A nanobody against a Vibrio 2Fe-2S ferredoxin-type protein

The target was a 2Fe-2S ferredoxin-type domain-containing protein from Vibrio, or possibly one domain of it, and the binder was a nanobody. All structures and effects described here were computed, not measured by experiment.

Target sequence: MTVELVVNNKTNMVTKGESISDKAHSIEGAEFSCLKGKCGRCLVEVINGELGHLSNSELEFLKLMGLATDGKYRLLCQGIAKSNAVVRKF

Starting nanobody: QVQLVESGGGLVQAGGSLRLSCAASGLTLSTNITGWFRQAPGKEREFVAAISWSGNTLYADSVKGRFTISRDNSKNTQYLQMNSLKPEDTAVYYCAALVFDDDDDRYGYPYWGQGTQVTVSS

Co-folded model of the target and the binder:
């Protein structure tokens, strides 16, 4: 079963429940580096949908940047494909 | 030694404009995530705007459409153009840069300037 992950108008199909980091090499529109929630390369704004719980490293990154920790901003590599989502790459 | 030096703050009437500058030394802005934060008296520091190494931008909802972040790579300087200013924009504005250090699993730490005061009178 698949869901859509739209990154900057680029549609990616991922398996429901799948970790985004496992598909990082194939996600169009996104940029990844560390895959550990540390470097910020995969930072996105969530326009619609959700990407699961925020990881501890992701929370530390968002707090260091002074960004909201309520799911509005995510490190995409720490996300889970639970349902359709639309994000905007930073 | 890394330094971020803000300038361009001041007093302005509501509806007016200011342009903030942040000159960087000891690091290159275009290879880092950089941006602007602000802190009003008695409030927590809040995100205003950021620009990525690829030039994509991110804005707080409260400033979208009024503020524009930009970067001049030849001068290693970033800017915040603030238009349609409101009294609630009154704050100390801080330039910030996140430097990711990948040679041990610790986070890079943000660098901060000392801030520049913006006061918007009604």
């Amino acid at each position: 079963m698949t869901v859509e992950l739209v990154v900057n108008n680029k549609t990616n199909m991922v398996t429901k429940g799948e970790s985004i980091s496992d598909k990082a090499h194939s996600i169009e529109g996104a940029e990844f580096s560390c895959l550990k929630g540390k470097c910020g390369r995969c930072l996105v704004e969530v326009i619609n949908g959700e990407l699961g719980h925020l990881s501890n490293s992701e929370l530390e990154f968002l707090k260091l940047m002074g960004l909201a920790t309520d799911g509005k901003y995510r490190l995409l590599c720490q996300g889970i494909a639970k349902s359709n989502a639309v994000v905007r790459k930073f | 030694q890394v330094q971020l030096v803000e300038s361009g703050g001041g007093l302005v009437q509501a509806g007016g404009s200011l342009r903030l500058s942040c000159a960087a030394s000891g690091l290159t802005l275009s290879t880092n995530i950089t941006g602007w934060f602000r802190q009003a008296p008695g409030k927590e520091r809040e995100f205003v705007a950021a620009i990525s190494w690829s030039g994509n931008t991110l804005y707080a909802d409260s400033v979208k459409g009024r503020f524009t972040i930009s970067r001049d790579n030849s001068k290693n300087t970033q800017y915040l153009q603030m238009n349609s200013l409101k009294p609630e924009d009154t704050a100390v504005y801080y330039c910030a840069a996140l430097v990711f250090d990948d040679d041990d699993d610790r986070y890079g730490y943000p660098y901060w300037g000392q801030g520049t005061q913006v006061t918007v009178s009604s």

The site on the target included a loop carrying K38, C39, G40 and R41, a helix bearing F61, L64 and M65, and a patch formed by L67, Y73 and the C-terminal F90. Residues are numbered sequentially along each chain, not by an antibody scheme. Each mutant was made from the current lead, initially the starting nanobody, and compared with it.

The first mutant was S52E in CDR2, where the serine rested against the target's F90. In the computational screen, S52E was predicted to weaken binding. No reliable binding pose emerged, so new contacts could not be read. A longer, charged side chain may have been hard to fit beside the phenyl ring and the negatively charged end of the target chain.

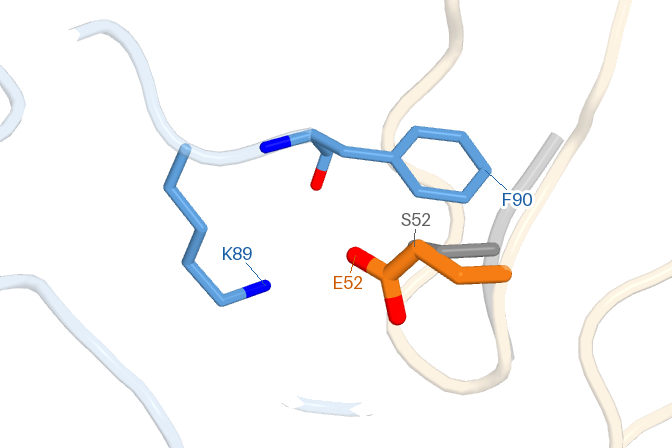
S52E near the target's K89 and F90, with the old side chain in gray, the new one in orange and target residues in blue. Only one of the repeated predictions is pictured each time, with dashes for its possible hydrogen bonds; only those that persist from model to model count as bonds in the text.

S52N + P110L changed that same serine and a CDR3 proline that lay against the target's L64. These substitutions within the binding region were predicted to favor binding, and the mutant became the current lead. N52 kept the contact with F90 and added a hydrogen bond to its backbone, while L110 still met L64. Either the new bond or leucine's larger hydrophobic surface could have helped, and their shares could not be separated.

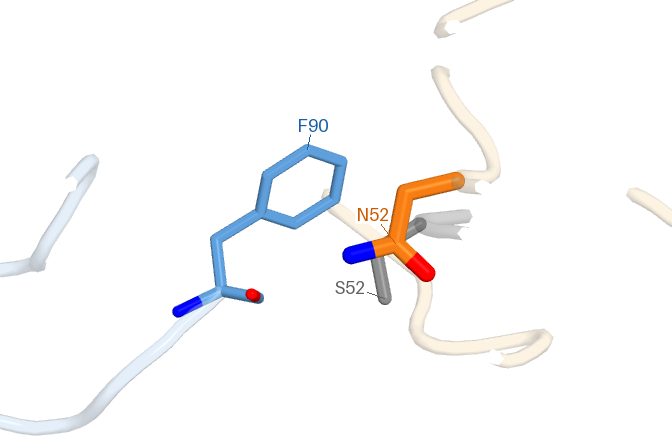
S52N beside the target's F90.

Y107D replaced a CDR3 tyrosine that leaned on the target's K38. Taken on its own, it appeared binding-neutral in the model and was not kept. The aspartate only grazed K38 and formed no salt bridge. The tyrosine may have contributed little at this stage, or a nearby negative charge may have offset the lost packing.

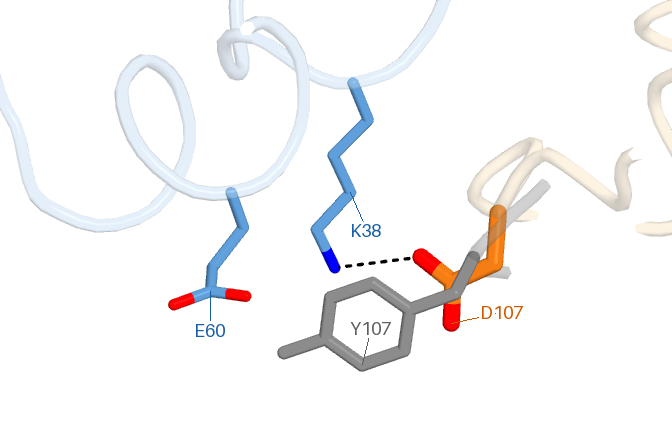
Y107D with the target's K38 and E60.

N52Q lengthened the binder's asparagine that touched the target's F90 and hydrogen-bonded to its backbone. With this substitution applied, binding was expected to go down sharply. The model could not settle on a pose. Because glutamine offers the same amide one carbon farther out, the position probably demanded a particular reach as well as suitable chemistry.

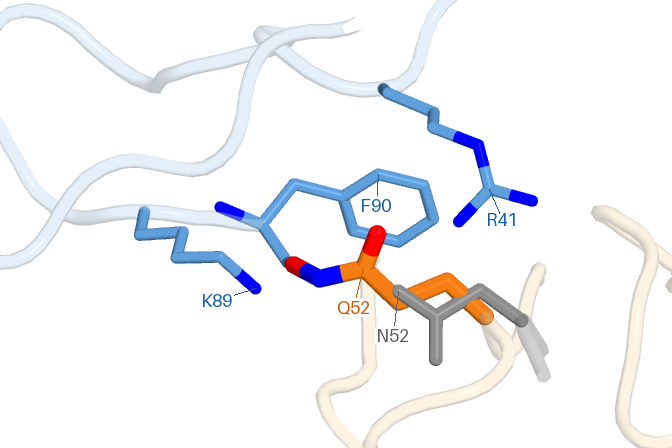
N52Q with the target's R41, K89 and F90.

V99I altered a CDR3 valine that had no consistent contact with the target. The screen predicted stronger binding, and V99I joined the current lead. The isoleucine made no lasting contact either, but the binder's Y107 now also lay against the target's S57 and E60. The extra methyl group may have acted indirectly, shifting how CDR3 presented its other side chains.

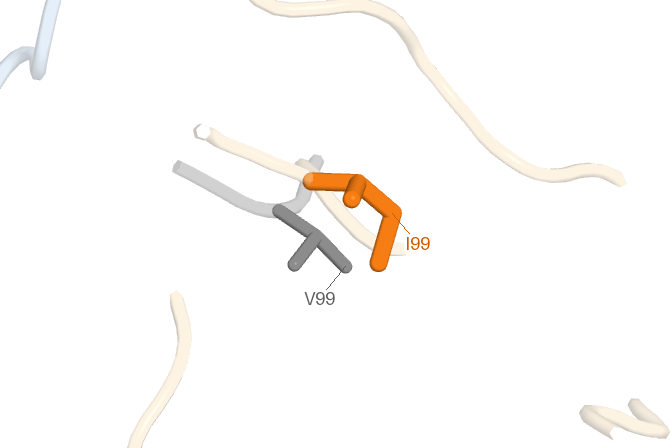
V99I, with no target residue close enough to be drawn.

N56F placed an aromatic ring in CDR2, where the binder's asparagine touched the target's F90. This change within the binding region was predicted to disfavor binding. The phenylalanine retained F90 and also reached the target's K89, so the contacts alone did not explain the loss. A small polar residue may simply have suited this edge of the site better.

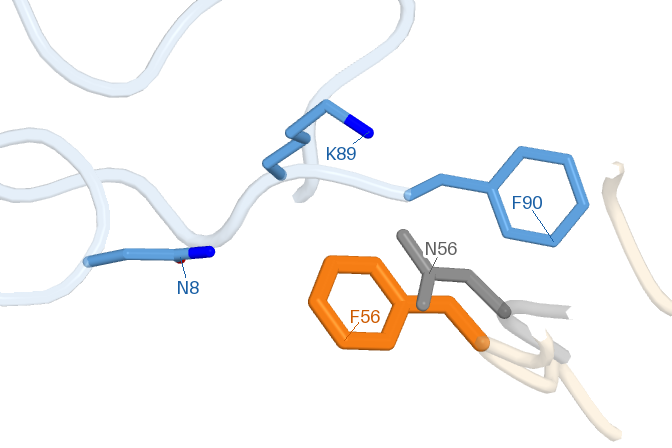
N56F with the target's N8, K89 and F90.

N52R + Y107L replaced the binder's hydrogen-bonding partner for F90 and the tyrosine that spanned the target's K38, S57 and E60. Taken as a pair, they appeared to disfavor binding strongly in the model. No trustworthy pose remained. Arginine's length was a plausible cause, given the results with glutamate and glutamine at position 52, although losing the tyrosine could also have mattered.

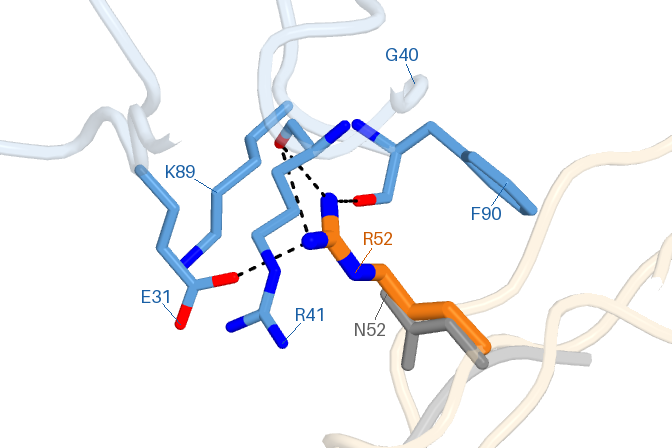
N52R with the target's E31, G40, R41, K89 and F90.

L58Y changed a CDR2 leucine nestled among the target's L67, Y73 and F90. If this substitution was applied, computed binding fell steeply. The complex no longer had a dependable pose. Leucine probably fitted this hydrophobic patch closely, leaving little room for a longer, rigid ring tipped with a hydroxyl group.

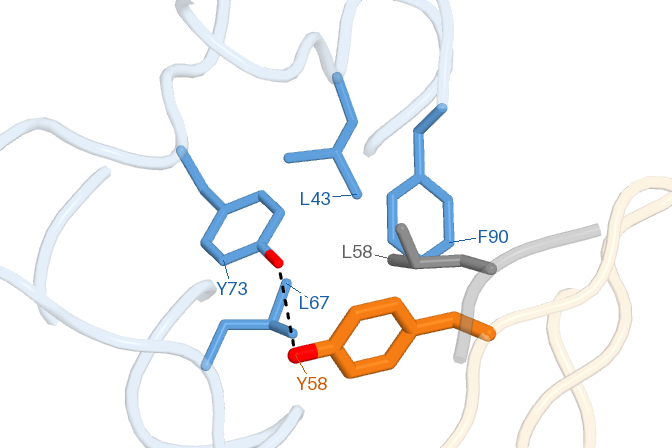
L58Y among the target's L43, L67, Y73 and F90.

N52I + Y107Q again removed the binder's asparagine at F90 and its tyrosine at K38, S57 and E60. In the screen, the pair was predicted to weaken binding greatly. Once more, no convincing pose was found. An isoleucine side chain cannot hydrogen-bond and branches close to the backbone, while glutamine lacks tyrosine's broad face, so either could have been responsible.

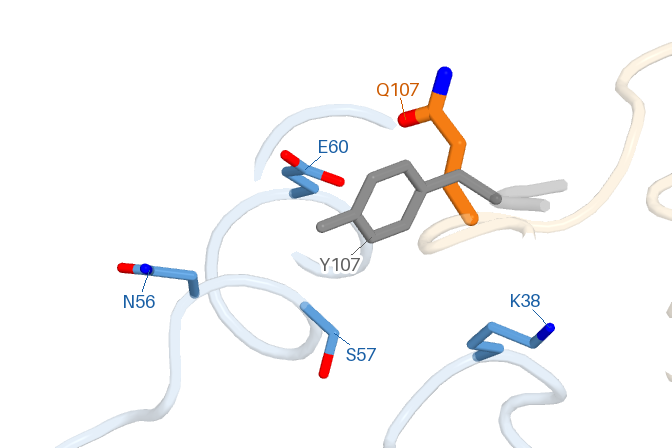
Y107Q with the target's K38, N56, S57 and E60.

F100Y + L110D changed a CDR3 phenylalanine that sat on the target's K38 and C39, together with the leucine on L64. These changes to the binding region were predicted to disfavor binding heavily. Y100 kept both contacts and added the target's C34, but D110 scarcely reached L64. The binder's D105 also lost a backbone hydrogen bond with K38, and Y107 left S57 and E60. Putting a charge against a hydrophobic residue was a likely cost, though the added hydroxyl could not be cleared of blame.

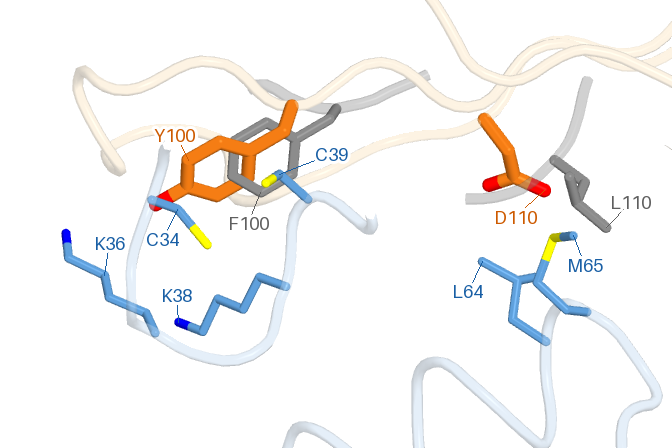
F100Y + L110D with the target's C34, K36, K38, C39, L64 and M65.

I33L + Y109F altered a CDR1 isoleucine touching the target's G40 and F90, and a CDR3 tyrosine that just brushed L64. Taken together, they appeared to disfavor binding in the prediction. L33 kept F90 but traded G40 for F61 and M65, while F109 remained marginal. Isoleucine's shape may have fitted better beside G40, but the missing hydroxyl at position 109 could also have played a part.

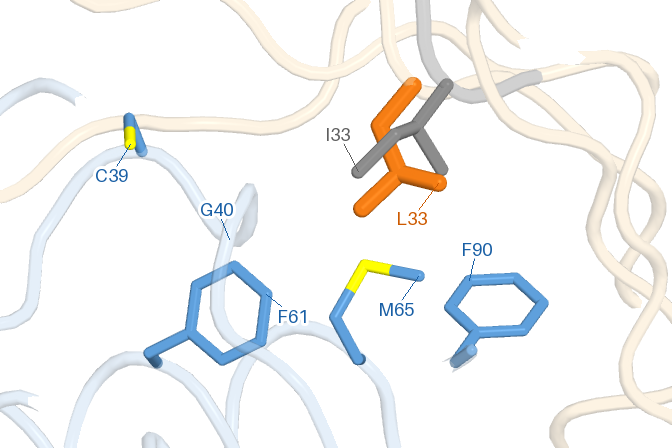
I33L with the target's C39, G40, F61, M65 and F90.

L98Q replaced a CDR3 leucine lying against the target's F61 and L64. With it in place, binding was expected to drop markedly. The glutamine kept F61 and hydrogen-bonded to the backbone of K38, but the L64 contact disappeared, as did a salt bridge between the binder's D61 and the target's K72. The new hydrogen bond apparently could not repay the cost of putting a polar amide on a hydrophobic surface.

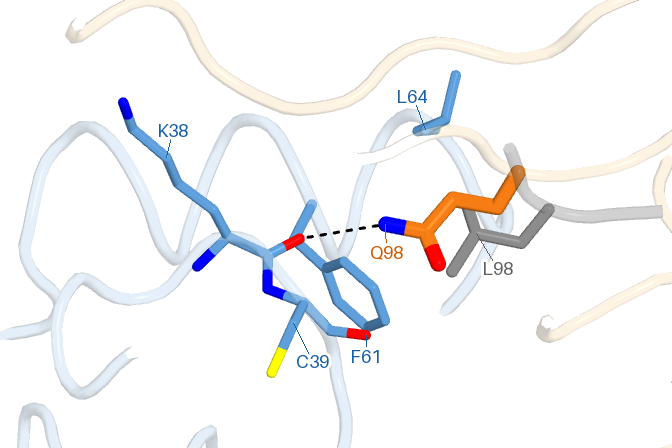
L98Q with the target's K38, C39, F61 and L64.

F100W enlarged the binder's ring on the target's K38 and C39. The screen predicted that binding would be essentially unchanged, and the phenylalanine stayed. Tryptophan held both contacts and added C34, while elsewhere the binder's K64 came close to the similarly charged K72 of the target. There seemed to be room for a larger aromatic, though any benefit may have been canceled by that repulsion.

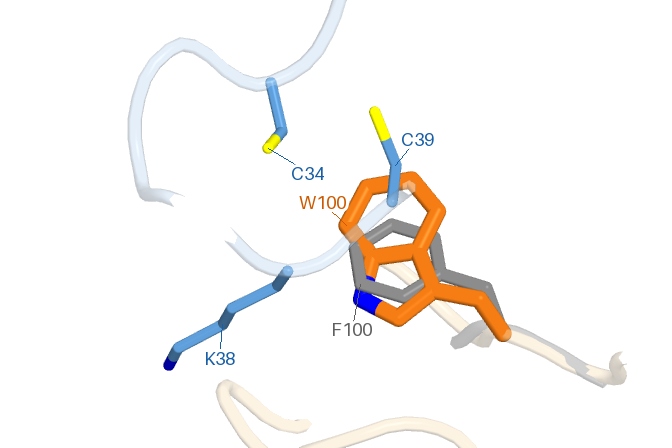
F100W with the target's C34, K38 and C39.

I33Y + Y107W enlarged the binder's isoleucine on G40 and F90 and its tyrosine on K38, S57 and E60. Within the binding region, this combination was predicted to disfavor binding. Y33 hydrogen-bonded to the G40 backbone and met M65 and F90, while W107 touched K38 and F61. Other contacts appeared, including a salt bridge from the binder's K64 to the target's E45. However, the binder's W53 lost its hydrogen bond and packing with the target's E31, and the binder's N56 left F90. The added bulk probably shifted the nanobody into a less favorable position.

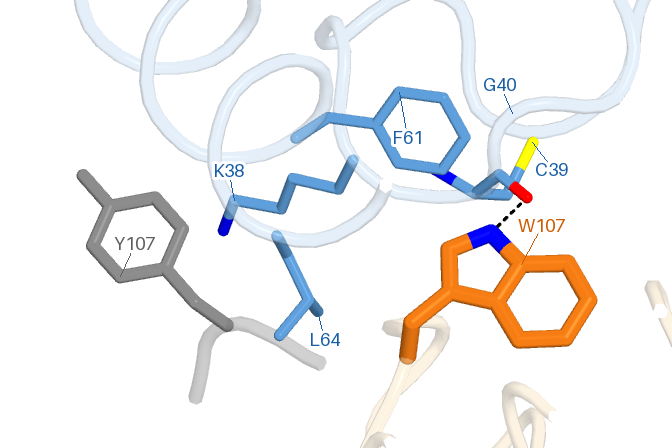
Y107W with the target's K38, C39, G40, F61 and L64, the old binder laid onto the new pose.

Y59W + F100D changed a CDR2 tyrosine that skimmed the target's Y73 and the phenylalanine on K38 and C39. Taken as a pair, they appeared to disfavor modelled binding strongly. W59 had no persistent contact, D100 touched only C39, and the binder's D105 lost its backbone hydrogen bond with K38. Removing the ring from this loop was the likelier cause, although neither substitution was tested alone.

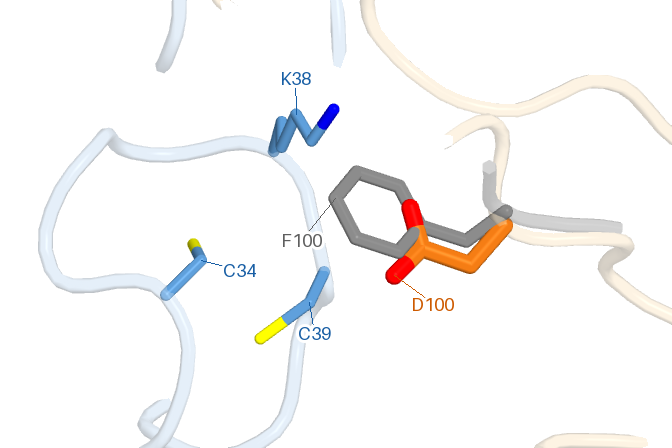
F100D with the target's C34, K38 and C39.

N32H changed a CDR1 asparagine that made no regular contact with the target. When it was applied, predicted binding went up, and the mutant became the current lead. The histidine also had no stable contact, but the binder's D105 gained a salt bridge with the target's K38. The effect was presumably indirect, perhaps through CDR1 influencing the neighboring CDR3, though the contacts did not reveal how.

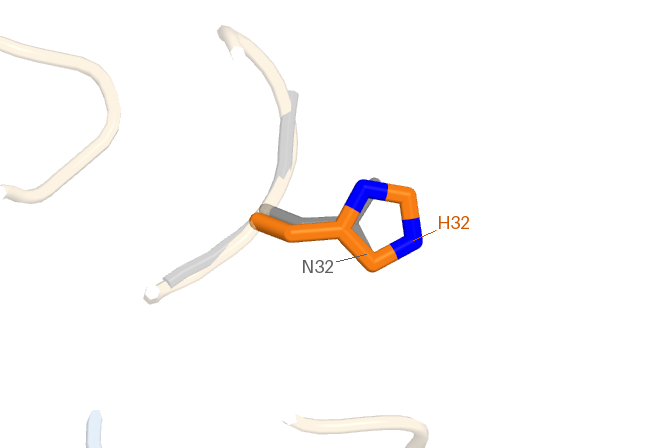
N32H, with no target residue near enough to be shown.

The best design overall carried N32H + S52N + V99I + P110L. It had a confidently modelled interface and was predicted to bind far better than the starting nanobody.

Final nanobody: QVQLVESGGGLVQAGGSLRLSCAASGLTLSTHITGWFRQAPGKEREFVAAINWSGNTLYADSVKGRFTISRDNSKNTQYLQMNSLKPEDTAVYYCAALIFDDDDDRYGYLYWGQGTQVTVSS

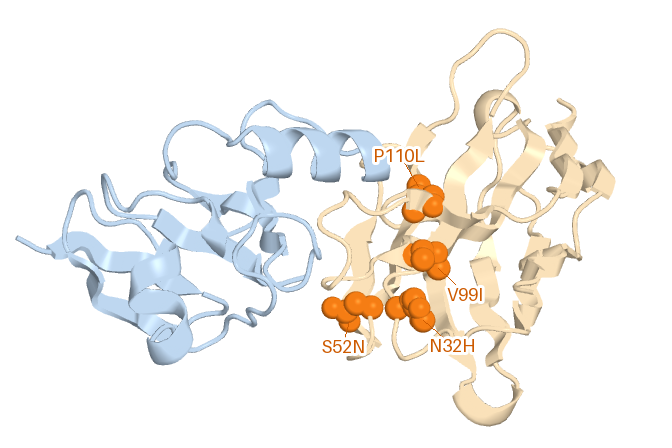
The final complex, with the target in pale blue, the binder in pale orange and the side chains that differ from the start as orange spheres.

For this target, the predictions favored a close fit around F90, supplied by the binder's I33, A50, N52, N56 and L58. Position 52 did best with a short amide that could hydrogen-bond to the F90 backbone, and every mutant with a longer or hydrophobic residue there lost its reliable pose. Leucine at 58 suited the target's L67, Y73 and F90, while mutants with rings at 33, 56 or 58 all fared worse.

Along the target's helix and the loop after it, the predictions favored hydrophobic partners: L98 on F61, L110 on L64, and the framework's F37 and F47 on M65 and L67. At the K38 loop they favored an aromatic at binder position 100, with phenylalanine and tryptophan about equal. Y107 bridged that loop and the helix, though it had been replaceable in an earlier lead. Polar anchors completed the final interface, linking the binder's W53, D61 and D105 to the target's E31, K72 and K38, respectively.

The predictions argued against extra bulk around F90, a polar side chain at 98 and, less directly, acidic ones at 100 and 110. They also favored I99 and H32, which made no steady contact with the target and may have helped by positioning the residues that did.